A binder for this site on Vibrio ribosome recycling factor faced a mixed chemical problem. The surface was mostly helical, with alanines, a phenylalanine and a methionine set among charged side chains, and covering nonpolar atoms in such a place risks stripping water from the charges beside them. The binder was a nanobody. All structures and binding outcomes here were predicted by computation, and none was measured.

Target sequence: MVTKVSDSMLTIALPSLIHRIGREHATALQAFAAEHRCTLKRVRRSRNWQCQGEPEDMLLLLRTIQASEMALSVSFVVAKLESGIQPYRQDTLSERLAHFVRENPAMTLAELMEKTGCTVAQARAAREAQEAW

Starting nanobody: QVQLVESGGGLVQAGGSLRLSCAASGRTDSILTMGWFRQAPGKERDIVAAILWDSSIRYYADSVKGRFTISRDNAKNTVYLQMNSLKPEDTAVYYCNAVSQGDDEDDVTPSWGQGTQVTVSS

This is the structural model for those sequences.
Amino acid sequence: MVTKVSDSMLTIALPSLIHRIGREHATALQAFAAEHRCTLKRVRRSRNWQCQGEPEDMLLLLRTIQASEMALSVSFVVAKLESGIQPYRQDTLSERLAHFVRENPAMTLAELMEKTGCTVAQARAAREAQEAW
Amino acid sequence: QVQLVESGGGLVQAGGSLRLSCAASGRTDSILTMGWFRQAPGKERDIVAAILWDSSIRYYADSVKGRFTISRDNAKNTVYLQMNSLKPEDTAVYYCNAVSQGDDEDDVTPSWGQGTQVTVSS
């Protein structure tokens, strides 16, 4: 059955943040992070910043930024967030695939790909995992 | 702490307009941003618009750009959301939000109003 998943805070480094996006956009980003239960803080005695939060909260924060005008002003941060949460996106995709296969056993691989954005290899792996039971 | 009171919601026909208000009280000198979020049934709370308290920099969600305008009245510690060309998909509870600087200059704390219902009929 499912092994206990390690609870981990994701920390994403944002070196020289103020230099790259300016203080006003950093203030706005700090506010957006707090609204999504994430913390954007300066690393003590440094010009570097970091964003900390659970992977699911970071994903919601990233999607909020990308769905707004802020994305144009903080593209450096968008790139760092995308890169940092990519491994956790794959874990979430696996859970979504397992759910679809369990609830819809007749769904084709093509339908799984259309609904989830996965590759055919990922869709096949999810169906095979369900069939092993 | 900052207390926020929203007003101005209601029922309106598609294509119509509404103006929401949010009055801030309490420790208003620590506010960094104010803004509006909305939540439709079964959905996550999503940003609508935000304004930096000390500047004219404003951010809008792509879905409302060109239709909604956030503004501020300094004398009243109040922000407004002018909503024009309303669509049924704008139906949601609208929440005012303020983010304040806490005791540590790097810590910030969000405060939320109770929400005001906006319903756009087709």

Residues are numbered sequentially along each chain, not by an antibody scheme. Every mutation was in the nanobody, and each candidate was made from and compared with the reference, meaning the best design so far.

The first candidate carried P110L, in CDR3, where the proline had rested against the target's Ala34. Predicted binding was greatly reduced. The model could not place the mutant reliably. Leucine is larger than proline and lacks its backbone-restraining ring, so either crowding or a looser loop may have been responsible.

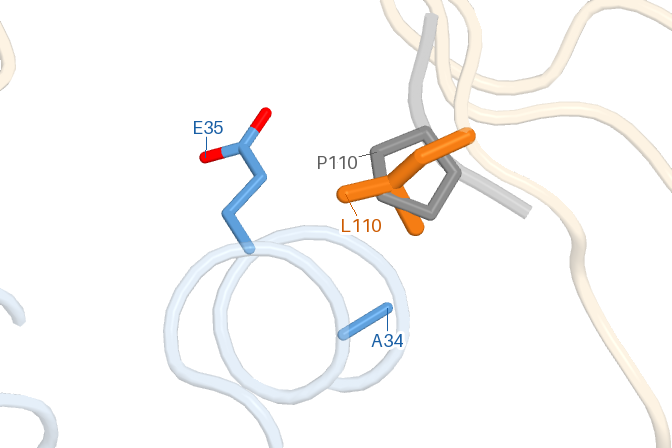
P110L is shown near target Ala34 and Glu35, with the old side chain in gray, the new one in orange and target residues in blue. In every panel, a dashed line is a polar contact in that particular model; the text goes by what most predictions agree on, which may be fewer bonds.

In L32F+Y59N+D106E, all three CDRs were altered. Leu32 had touched target Thr27. Tyr59 had hydrogen-bonded to target His25 and lain against His25, Ala28 and Met70, while Asp106 had made a backbone hydrogen bond to target Gln30 and touched Lys41. The candidate was much less likely to bind, by the model. No dependable pose emerged. Loss of the broad tyrosine ring was a plausible cause, but the comparison could not separate the mutations.

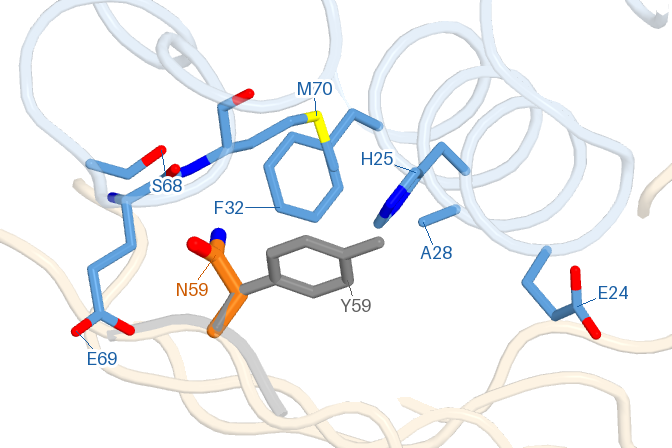
Y59N is overlaid on the earlier pose, near target His25, Ala28 and Met70.

D107S replaced a CDR3 aspartate that had no lasting contact with the target. It was predicted to impair binding severely. The serine had no lasting contact either, so the contacts did not explain the result.

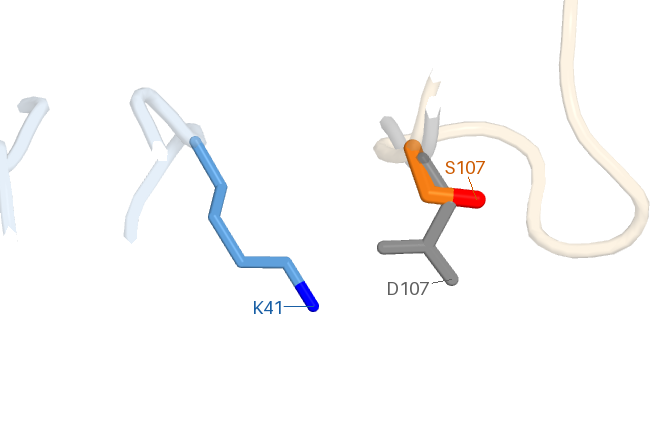
D107S is shown with target Lys41.

Next came L52Y, at a CDR2 leucine that had leaned on target Glu24 and Ala28. Predicted binding fell sharply, and the complex had no well-defined arrangement. A rigid, longer phenol may have fitted poorly where a branched aliphatic group had met the helix.

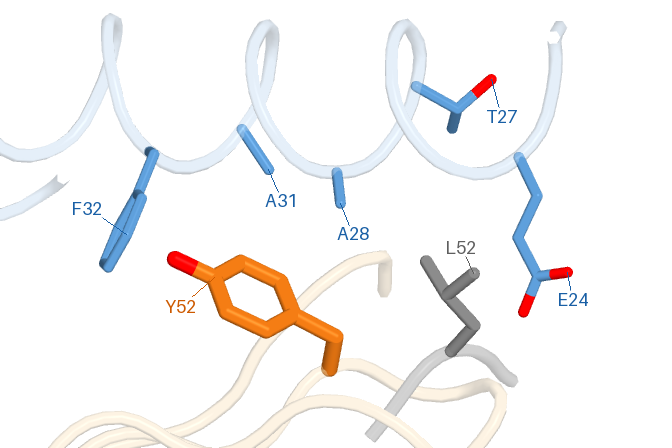
L52Y appears beside target Glu24, Thr27 and Ala28.

L32K+A50R+V99P changed the residues that had touched, respectively, target Thr27, target Phe32, and target Ala31 and Glu35. Predicted binding was essentially unchanged, and the mutations were not kept. Arg50 retained the Phe32 contact and formed a salt bridge with target Glu35. However, Lys32 only grazed Thr27, Pro99 touched Ala31 alone, and the nanobody's Thr33 lost its contact with Ala31. The new charge pair may have been offset by the lost packing.

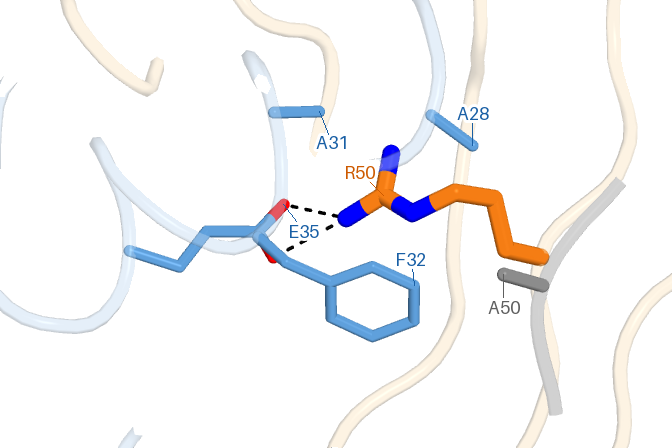
A50R is shown among target Ala28, Ala31, Phe32 and Glu35.

The next candidate was A50W+Y59D+N97K. Ala50 had sat against target Phe32, Tyr59 against target His25, Ala28 and Met70, and Asn97 of CDR3 against target Glu35. The set was predicted to be very harmful. It gave no trustworthy pose. Tryptophan in an alanine's space or a carboxylate on a largely nonpolar patch could each have been costly.

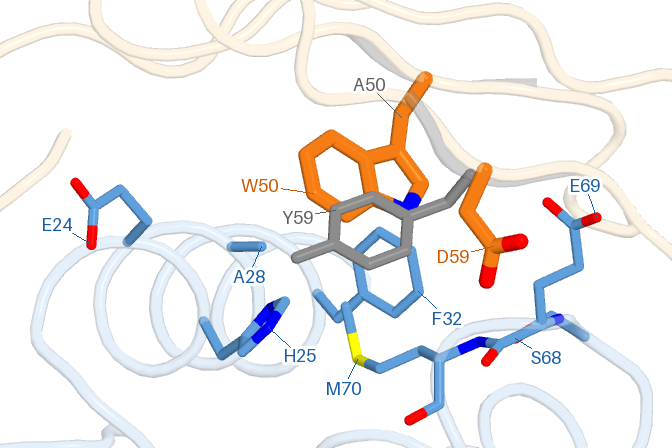
Y59D and A50W are overlaid on the earlier pose, near target His25, Ala28, Phe32 and Met70.

V99W exchanged the CDR3 valine that had contacted target Ala31 and Glu35. By the model, binding became far less likely. The nanobody could not be positioned with confidence, perhaps because an indole needed more room than the helix face allowed.

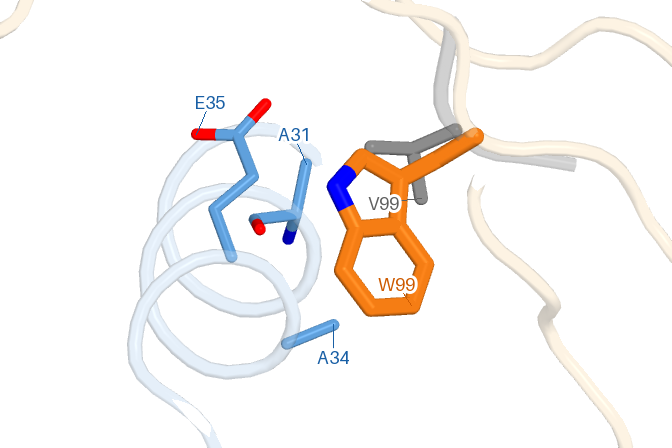
V99W is superimposed on the earlier pose beside target Ala31, Ala34 and Glu35.

D106E then appeared alone, at the CDR3 aspartate that had touched target Lys41 and made a backbone hydrogen bond to Gln30. It was predicted to impair binding greatly, and no reliable complex resulted. Glutamate keeps the charge and adds one methylene, so geometry probably mattered here. This mutation might also have sufficed to spoil L32F+Y59N+D106E.

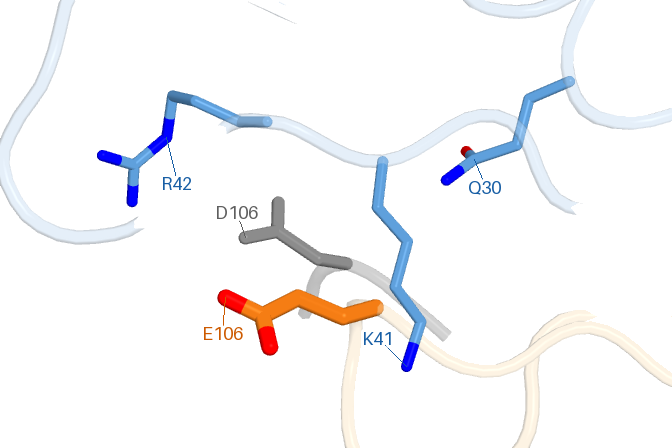
D106E is shown with target Gln30, Lys41 and Arg42.

In L32N+D54N+V108L, Leu32 had touched target Thr27, Val108 had touched target Gln30, and Asp54 of CDR2 had no consistent partner. Predicted binding was strongly reduced. With no settled pose and none of these mutations tested alone, the cause remained open.

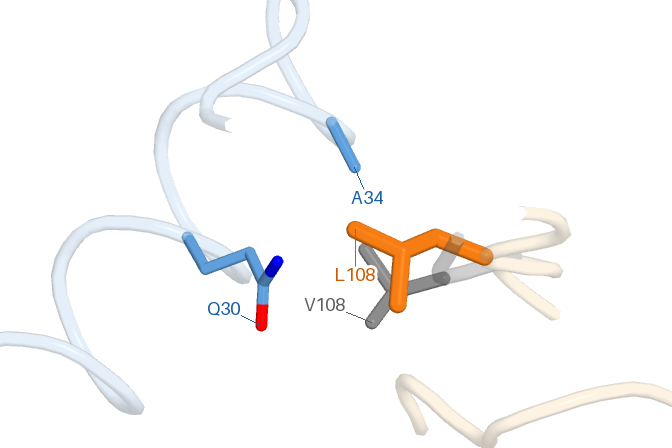
V108L is overlaid on the earlier pose, near target Gln30 and Ala34.

L32F+N97Y+D107N replaced the leucine on target Thr27, the asparagine on target Glu35 and an aspartate without a steady partner. This candidate was far less likely to bind, by the model, and its placement was uncertain. The added rings might have crowded the interface, although D107S suggested that losing Asp107 could have been enough.

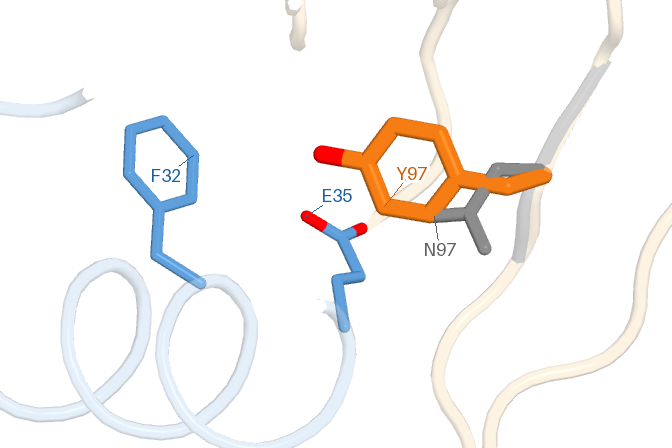
N97Y is superimposed on the earlier pose beside target Phe32 and Glu35.

L52F+N97F+V99A altered residues facing one helical stretch of the target: Leu52 had met its Glu24 and Ala28, Asn97 its Glu35, and Val99 its Ala31 and Glu35. The combination was predicted to be highly harmful. No convincing pose was found. Enlarging two side chains while shrinking another may have spoiled the match in shape.

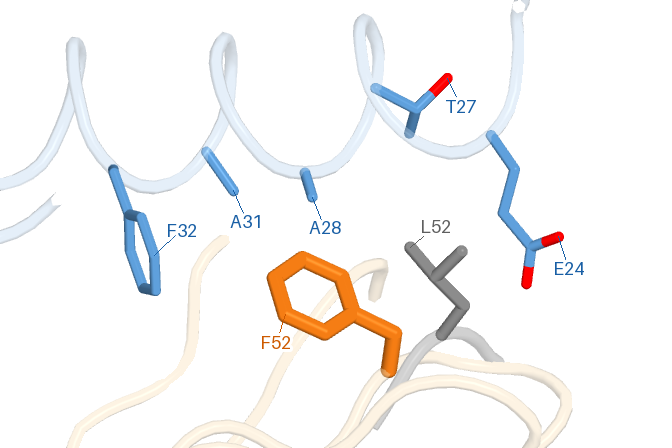
L52F appears with target Glu24, Thr27 and Ala28.

L52A shortened the leucine that had lain on target Glu24 and Ala28. A large drop in predicted binding followed, with no dependable pose. Since both alanine and tyrosine had fared badly as single mutations, the position seemed to need something close to leucine's size and shape.

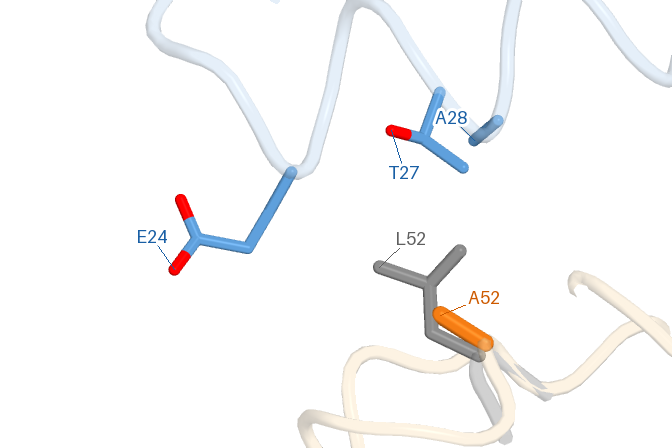
L52A is overlaid on the earlier pose, near target Glu24, Thr27 and Ala28.

N97T, still made from the starting design, changed the asparagine that had rested against target Glu35. It was predicted to improve binding, and this candidate became the reference. Thr97 formed a hydrogen bond to Glu35, where asparagine had only made contact. Its short, branched side chain probably held the hydroxyl in a good position to donate to the carboxylate.

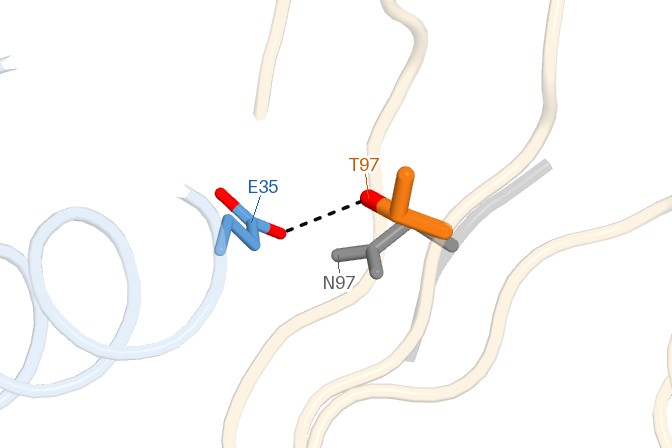
N97T is shown with target Glu35.

With Thr97 in place, V99A trimmed the valine that had originally contacted target Ala31 and Glu35. Predicted binding was much reduced. The nanobody adopted a different pose, in which Ala99 touched target Ser73. Alanine may have been too small to support the original arrangement and tryptophan too large, whereas proline, nearer valine in size, had been tolerated in combination.

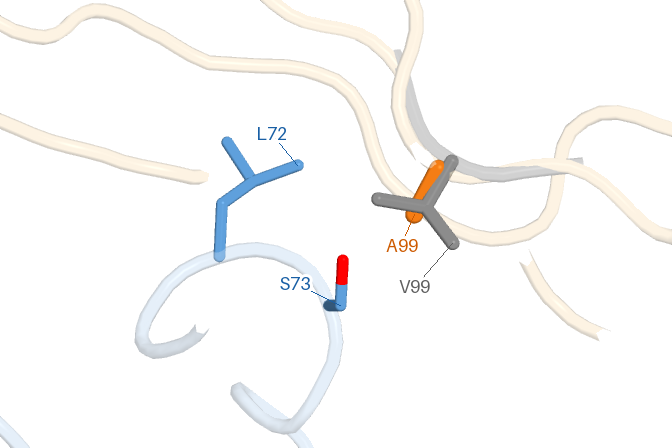
V99A is shown near target Leu72 and Ser73, with the earlier binder laid onto the candidate's pose.

Y59K replaced the CDR2 tyrosine that had hydrogen-bonded to target His25 and covered Ala28 and Met70. By the model, the mutant was much less likely to bind. It had no reliable pose. Lysine can donate hydrogen bonds, but its flexible, charged chain probably could not substitute for a flat ring.

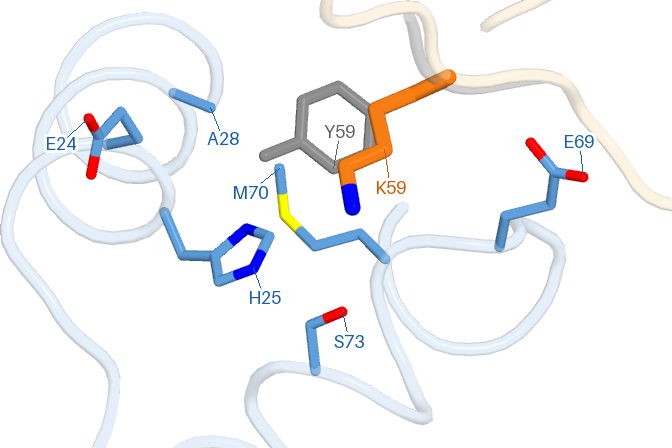
Y59K is superimposed on the earlier pose, near target His25, Ala28, Glu69 and Met70.

L32K+E105T+V108F came next. In the reference, Leu32 only brushed target Thr27, and Val108 lay against target Gln30. Glu105, salt-bridged to target Arg42 at the start, now merely skimmed Arg42 and Gln30. Predicted binding was improved, and all three mutations joined N97T in the new reference. Phe108 covered both Thr27 and Gln30, Lys32 still only brushed Thr27, and Thr105 had no persistent contact. In the nanobody framework, Glu44 gained a contact with target Arg63, and Asp46 formed a salt bridge to it. The wider aromatic surface and the new charge pair may both have helped, but no single mutation could be credited.

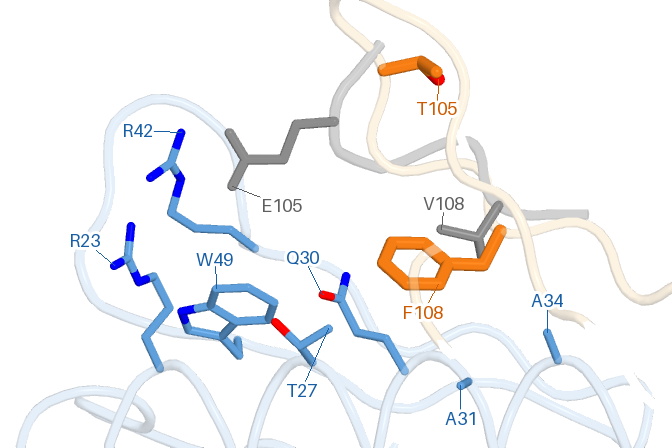
V108F and E105T are shown with target residues including Thr27, Gln30 and Arg42.

P110L was then made in this reference, where the proline touched both Ala34 and Glu35 of the target. It was predicted to be very harmful, and no secure pose was obtained. The same result in two backgrounds suggested a need for proline's compactness or rigidity.

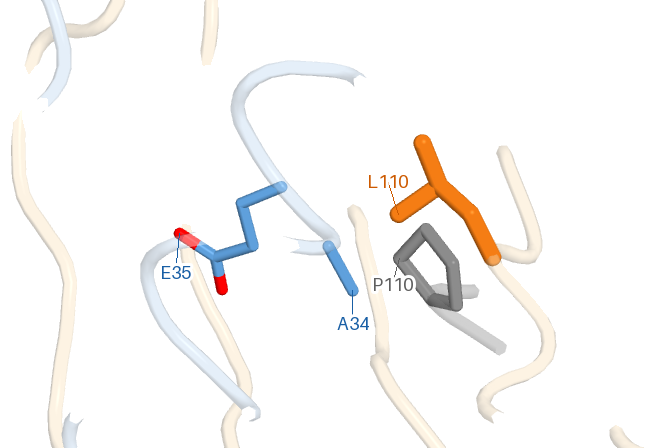
P110L appears beside target Ala34 and Glu35.

The best design overall carried L32K+N97T+E105T+V108F. It was far more likely to bind than the starting nanobody, by the model, and its interface was predicted with confidence.

Final nanobody: QVQLVESGGGLVQAGGSLRLSCAASGRTDSIKTMGWFRQAPGKERDIVAAILWDSSIRYYADSVKGRFTISRDNAKNTVYLQMNSLKPEDTAVYYCTAVSQGDDTDDFTPSWGQGTQVTVSS

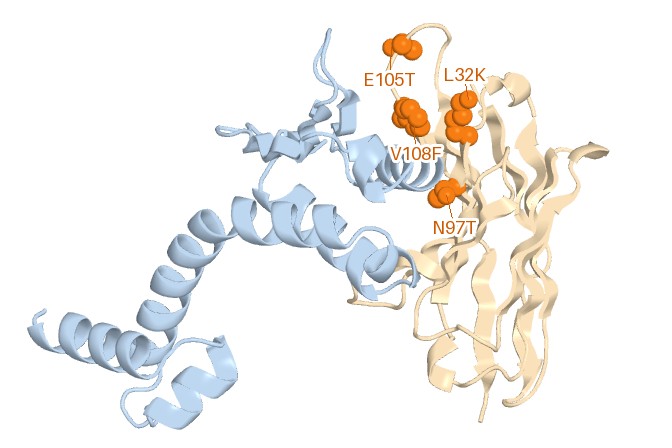
The whole final complex is shown with the target in pale blue, the binder in pale orange and the side chains that differ from the start as orange spheres.

The predictions favored a binder whose side chains closely matched the target's helical face. They preferred a medium aliphatic residue, Leu52, over target Glu24, Thr27 and Ala28, and a hydrogen-bonding aromatic, Tyr59, over target His25, Ala28 and Met70. In CDR3 they favored compact Val99 and Pro110 against target Ala31, Ala34 and Glu35, with the small hydroxyl-bearing Thr97 bonding to Glu35, the only gain traced to a single mutation. Phe108 on target Thr27 and Gln30 was favored as part of a set. The modelled framework also contributed, though it was never mutated: Ile47 lay on target Phe32, Phe37 and Trp112 on target Glu35, and Asp46 and Lys65 paired with target Arg63 and Glu69, respectively.

The predictions argued against large size changes at binder positions 52 and 99, loss of the ring at 59, and leucine at 110. They also disfavored even modest changes to the binder's Asp106 and Asp107, although Asp107 had shown no steady contact with the target.